# Designing a minibinder for an ArsR-type helix-turn-helix protein

The starting design is a 63-residue minibinder that sits against both strands and helices of its target, an HTH arsR-type domain-containing protein from Halobacteriales.

Target sequence: MSNNDFTRQMPTAAGDSDEPVTLMLEGEDVFAAADAIGSSSRWDLLTAIAAEPRSIGELVDILDLSKGTVSVHVSKFEEAGILEANYSVSDDGGVEKEITLAVEELTMDLTTI

Starting design: QRYYVVAEEPADNEAAVAVDGRVVLVVDLRKQPEITYRLNGVEVLRIEDRRIVYRAKGEIEAQ

The binder's first three strands meet target strand residues, including Tyr87, Val95 and Lys97. The loop from binder Glu9 to Asp12 reaches helical target residues Ile56, Lys67, Gly68 and Ser71, while binder Arg30 hydrogen-bonds to target Ser75.

All structures and binding effects here are model predictions, not experimental findings. Each variant is compared with the baseline, the best design so far, and every edit is in the binder.

## 1. E14Y and R22Y

What happens with tyrosine at both strand positions? Glu14 hydrogen-bonds to target Tyr87 and forms a salt bridge with Lys97, despite lying near the like-charged Glu78. Arg22 grazes target Val89.

Prediction: The variant is a far poorer predicted binder, with no reliable placement on the target. Losing the salt bridge may outweigh any relief from charge repulsion, though either edit could be responsible.

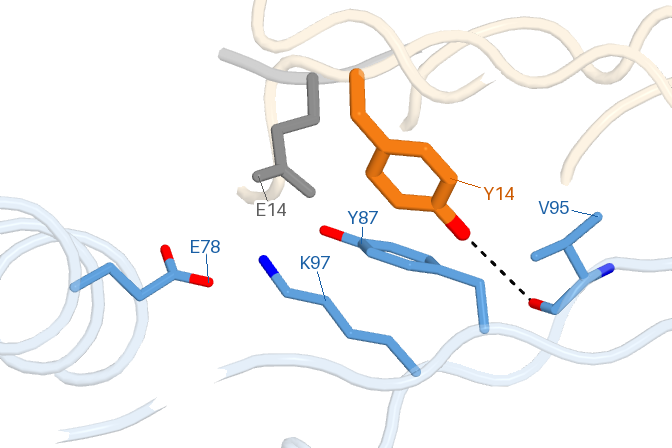
E14Y near target Glu78, Tyr87, Val95 and Lys97, with the old side chain gray, the new one orange and target residues blue. Throughout, dashed lines are the polar contacts of just the one model drawn; the discussion ignores those that don't recur across predictions.

## 2. A11I

How does a larger hydrophobic side chain fare in the loop? Ala11 rests against target Ile56.

Prediction: This single edit is predicted to impair binding severely, leaving the binder's position uncertain. Branched isoleucine may need more room than the loop has here.

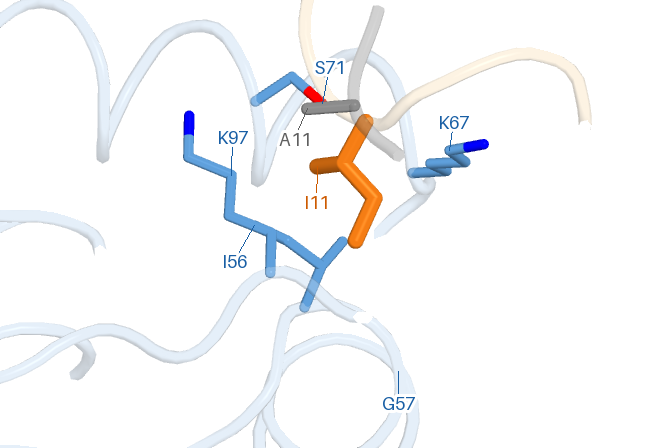
A11I overlaid on the baseline pose, near target Ile56, Lys67 and Ser71.

## 3. D12W and R22I

What follows when two charged residues turn hydrophobic? Loop residue Asp12 lies against target Gly68, with its backbone hydrogen-bonded to Ser71. Arg22 brushes target Val89.

Prediction: The pair underperforms badly in silico and yields no trustworthy complex. Tryptophan could crowd a close approach to the target helix, but this variant does not separate the edits.

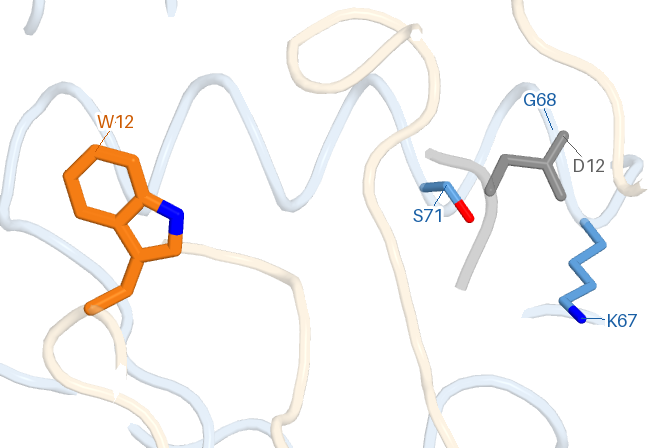
D12W overlaid on the baseline pose, near target Lys67, Gly68 and Ser71.

## 4. P10W and A16W

What does tryptophan do at these two sites? Pro10 nestles against target Tyr87 and Val95, and Ala16, in the second strand, also touches Val95.

Prediction: The modelled interface deteriorates sharply, and no clear binding mode emerges. The added bulk may not fit around target Val95, and the loop also loses proline's rigidity.

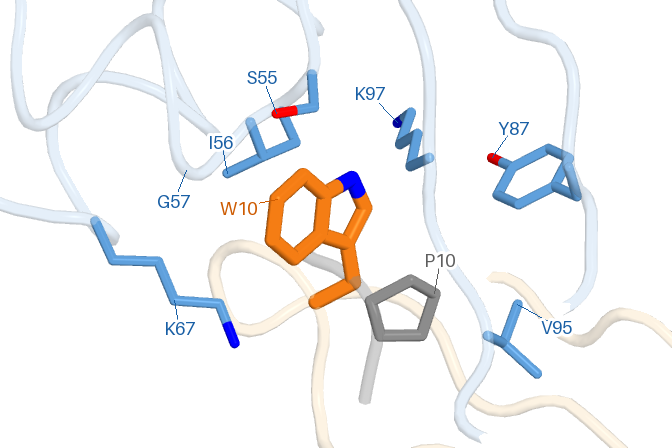
P10W overlaid on the baseline pose, near target Tyr87, Val95 and Lys97.

## 5. R22I and E61D

How do edits outside the main contact area play out? Arg22 only skims target Val89, and Glu61, in the last strand, has no lasting target contact.

Prediction: The variant outperforms in silico and becomes the baseline. Ile22 still just skims Val89 and Asp61 stays off the interface, so their contacts do not explain the gain. Tolerance of R22I here points to D12W as the likelier problem in variant 3.

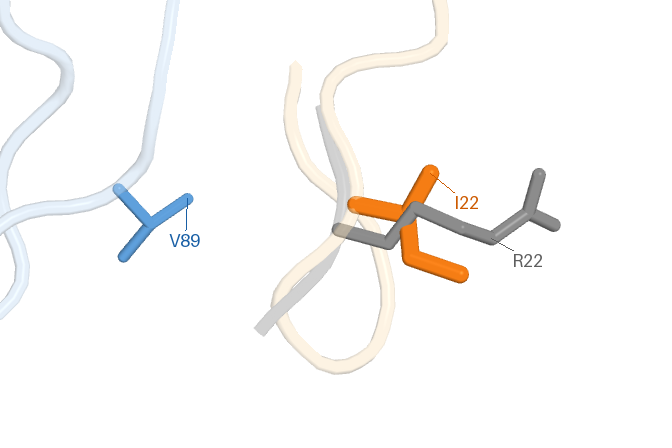
R22I beside target Val89.

## 6. D12Y and E14S

What is the effect of replacing two acidic interface residues? Asp12 sits by target Gly68 and Ser71, while Glu14 engages target Tyr87 and Lys97.

Prediction: Together the edits are predicted to be strongly deleterious, and the binder cannot be placed with confidence. Tyrosine may crowd the helix, and serine cannot form a salt bridge with Lys97. Their separate effects are unknown.

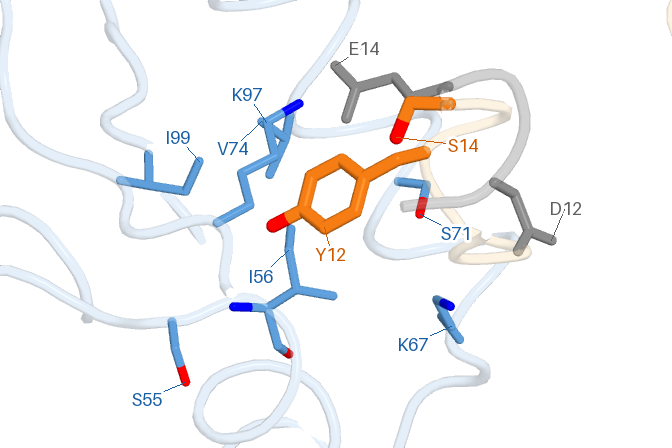
D12Y and E14S overlaid on the baseline pose, near target Lys67, Ser71 and Lys97.

## 7. E8T and I22R

What comes of putting threonine in the first strand and restoring Arg22? Glu8 contacts target Gly94 and Val95 and hydrogen-bonds to the Val95 backbone. Ile22 lightly touches target Val89.

Prediction: The modelled interface improves, and both edits enter the baseline. Thr8 keeps the hydrogen bond and the Gly94 contact but no longer packs against Val95, while Arg22 remains marginal. Binder Val6 now meets target Gly93 and Gly94, and binder Asp12 leans on Lys67, although binder Arg30 loses a salt bridge it had with Glu79. Threonine's preference for strands may help seat this edge, but the gain belongs to the pair.

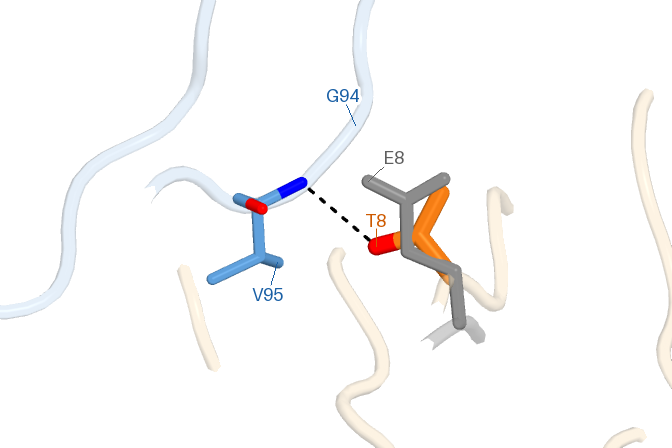
E8T beside target Gly94 and Val95.

## 8. P10K

How does a flexible, positive residue compare with proline? Pro10 lies against target Tyr87 and Val95.

Prediction: On its own, P10K is predicted to impair binding greatly, and the docking becomes unreliable. Proline probably both shapes the loop and supplies a compact nonpolar surface for this patch.

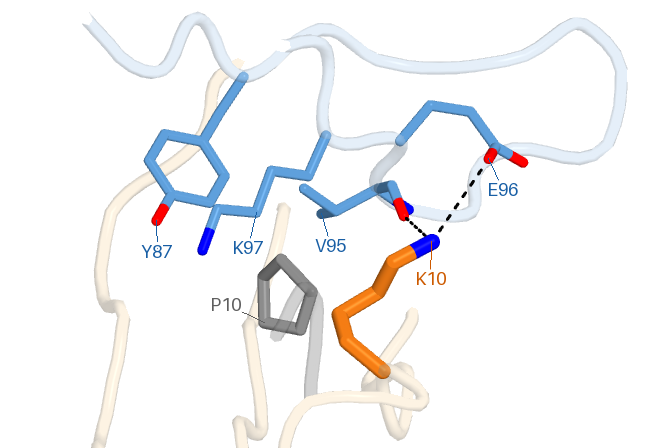
P10K near target Tyr87, Val95, Glu96 and Lys97.

## 9. E9L and R22N

What changes with leucine in the loop and asparagine in the third strand? Glu9 hydrogen-bonds through its backbone to target Lys67, and Arg22 grazes target Val89.

Prediction: This is a much poorer predicted binder, lacking a dependable pose. The earlier contacts offer little explanation, since leucine could make the same backbone bond. Glutamate's charge may matter among the nearby target lysines, or asparagine may weaken the strand.

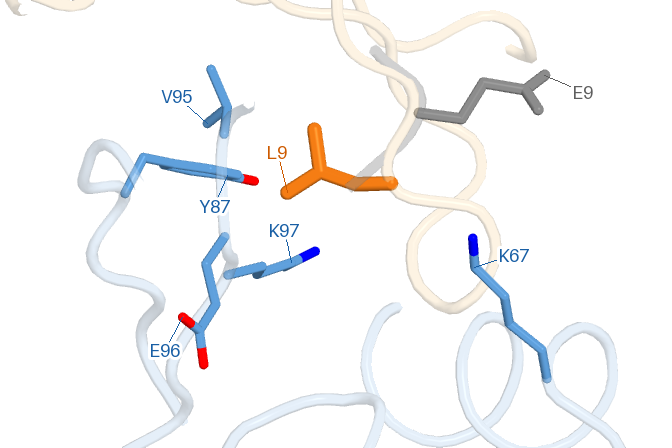
E9L overlaid on the baseline pose, near target Lys67, Glu96 and Lys97.

## 10. P10E and V23Q

What do polar side chains do at these packing positions? Pro10 touches target Tyr87 and Val95, while Val23, in the third strand, touches target Ser88 and Val95.

Prediction: The variant underperforms by a wide margin in silico, with no convincing arrangement of the two chains. Both edits put polar groups by a largely nonpolar patch, which is probably costly, though neither is isolated.

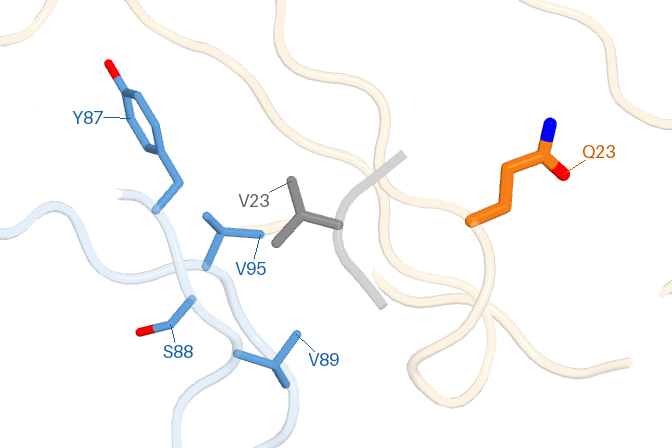
V23Q overlaid on the baseline pose, near target Tyr87, Ser88, Val89 and Val95.

## 11. D12L and R30Y

How do the target's helices respond to uncharged partners? Asp12 contacts target Lys67, Gly68 and Ser71, and Arg30, in another loop, hydrogen-bonds to target Ser75.

Prediction: The combination is predicted to be highly deleterious, leaving the complex poorly defined. Like the other replacements for Asp12, leucine removes a small acidic group beside Lys67. That may be the common cause, but R30Y could contribute.

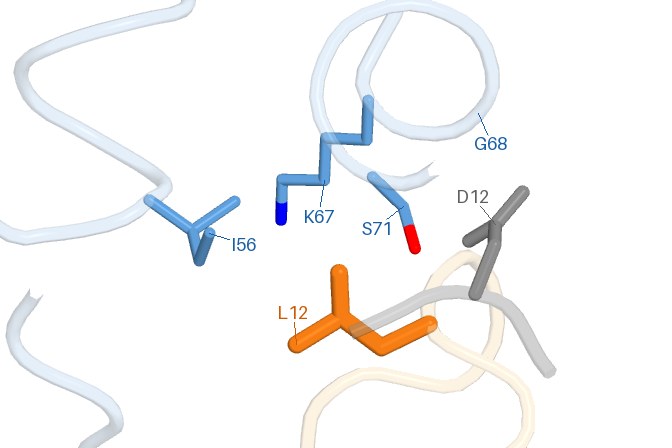
D12L near target Ile56, Lys67, Gly68 and Ser71.

## 12. P10L and A16L

What happens when leucine takes both places around target Val95? Pro10 and Ala16 each touch that valine, and Pro10 also meets target Tyr87.

Prediction: The modelled interface deteriorates drastically, with no credible docking. Hydrophobicity alone seems insufficient, and proline's shape, alanine's small size or both may matter.

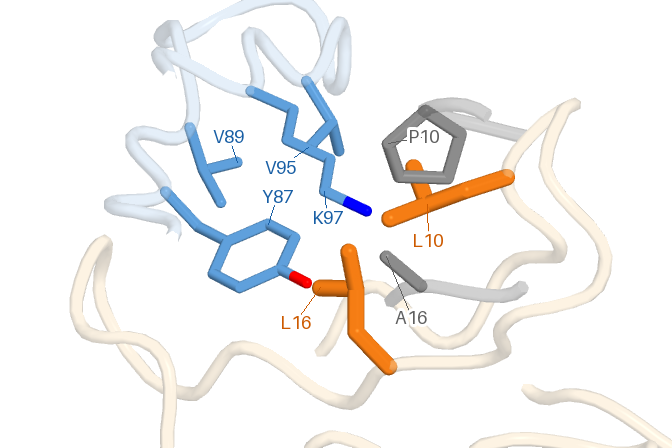
P10L and A16L near target Tyr87, Val89, Val95 and Lys97.

## 13. R30L

What is the effect of leucine at position 30? Arg30 hydrogen-bonds to target Ser75.

Prediction: The edit is predicted to be roughly neutral and is not carried forward. Leu30 makes no persistent target contact, so the hydrogen bond appears dispensable. This shifts suspicion in variant 11 toward D12L, although tyrosine could behave differently from leucine at position 30.

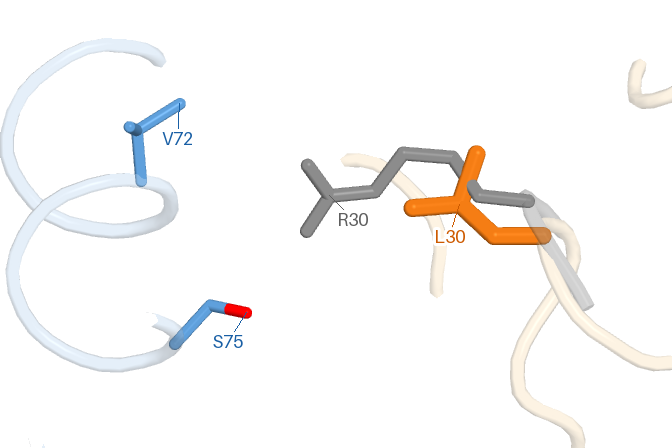
R30L near target Val72 and Ser75.

## 14. E9Y and P10R

How does the loop fare with tyrosine and arginine side by side? The Glu9 backbone bonds to target Lys67, and Pro10 rests on target Tyr87 and Val95.

Prediction: These edits are predicted to impair binding heavily, and the binder's location is left in doubt. The result resembles P10K, suggesting that losing proline could suffice. The role of E9Y is unresolved.

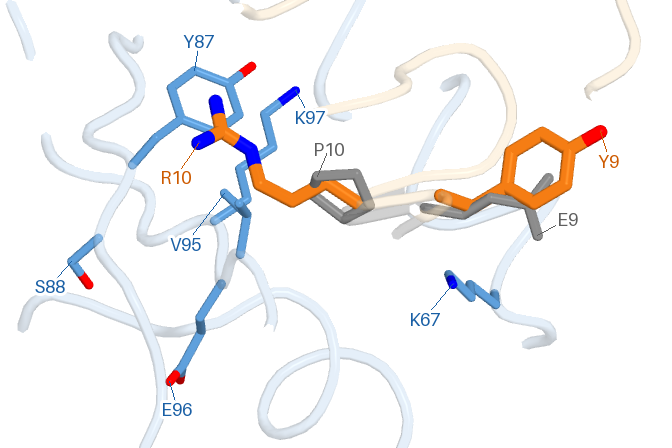
E9Y and P10R overlaid on the baseline pose, near target Lys67, Tyr87, Val95 and Lys97.

## 15. L29K and D49N

What follows from making the binder less negative away from the interface? Loop residues Leu29 and Asp49 have no sustained contact with the target.

Prediction: The pair is predicted to be beneficial and joins the baseline. Neither new residue settles against the target. However, binder Asp12 gains a hydrogen bond to the target Gly68 backbone and binder Arg30 regains its salt bridge with Glu79, while binder Ala11 loses contact with Ile56. The effect is presumably indirect, perhaps through loop shape or a better charge match with this acidic target.

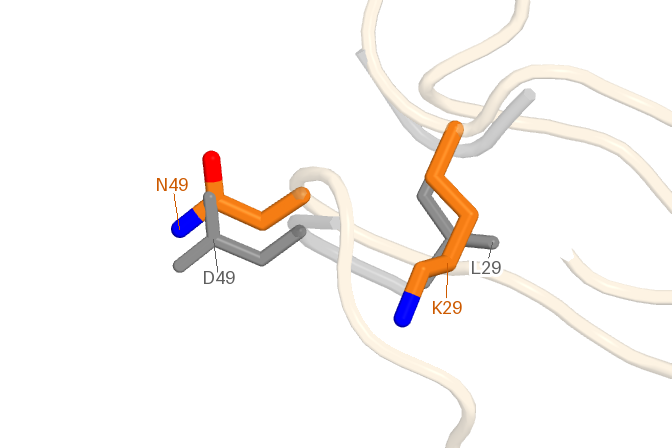
L29K and D49N, with no target residue close enough to be drawn.

## 16. V23I

What difference does one extra carbon make in the third strand? In this baseline, Val23 contacts target Tyr87, Ser88 and Val95.

Prediction: V23I is predicted to improve binding and is kept. Ile23 retains those contacts and also reaches target Val89. It probably fills the patch more fully while preserving valine's nonpolar, strand-friendly branching, which glutamine lacks.

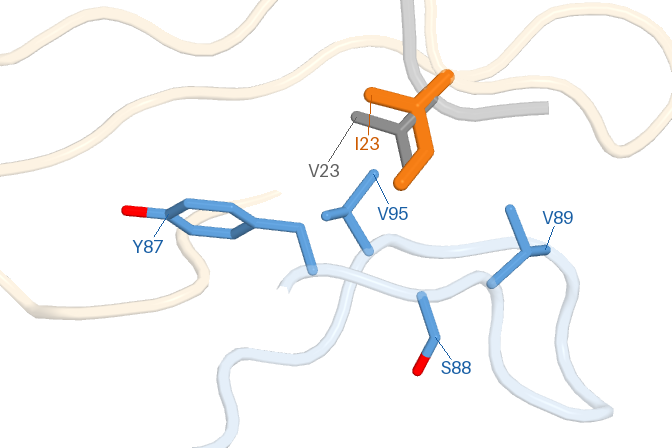
V23I beside target Tyr87, Ser88, Val89 and Val95.

## The resulting design

Variant 16 is the best overall, carrying E8T, V23I, L29K, D49N and E61D. It is a far better predicted binder than the starting design, and its interface is modelled with confidence.

Final design: QRYYVVATEPADNEAAVAVDGRIVLVVDKRKQPEITYRLNGVEVLRIENRRIVYRAKGEIDAQ

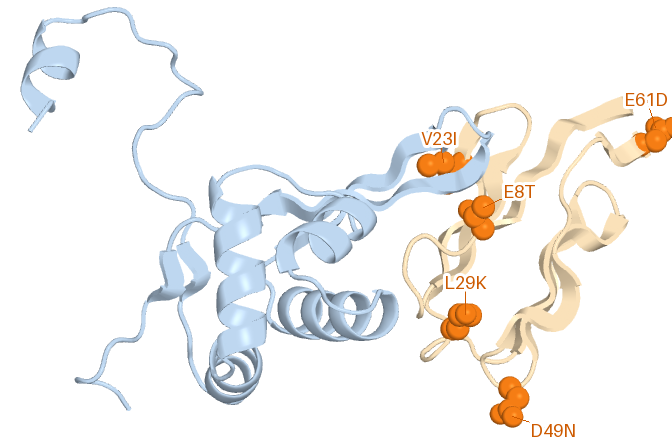
The whole final complex, with the target pale blue, the binder pale orange and side chains that differ from the start as orange spheres.

## What this target wants from a binder

The predictions favor compact nonpolar side chains around target Tyr87 and Val95, supplied by binder Pro10, Ala16, Ile23 and Val26. Proline at position 10 and isoleucine at 23 have the support of single edits. Alongside them, binder Val6 and Thr8 suit the target's Gly93 to Val95 stretch, where Thr8 hydrogen-bonds to the backbone.

The models also favor acidic partners for the target's lysines. In the final complex, binder Asp12 forms a salt bridge with Lys67 and hydrogen-bonds to Gly68 and Ser71, while binder Glu14 pairs with Lys97 and hydrogen-bonds to Tyr87. Glu9, whose backbone bonds to Lys67, also seems worth retaining. These three acids are only replaced alongside other edits, so their individual importance is inferred.

Binder Arg30 appears optional, and position 22 accepts arginine or isoleucine. The predictions argue against replacing Pro10, adding bulk at Ala11 or Ala16, stripping the interface acids, or making position 23 polar.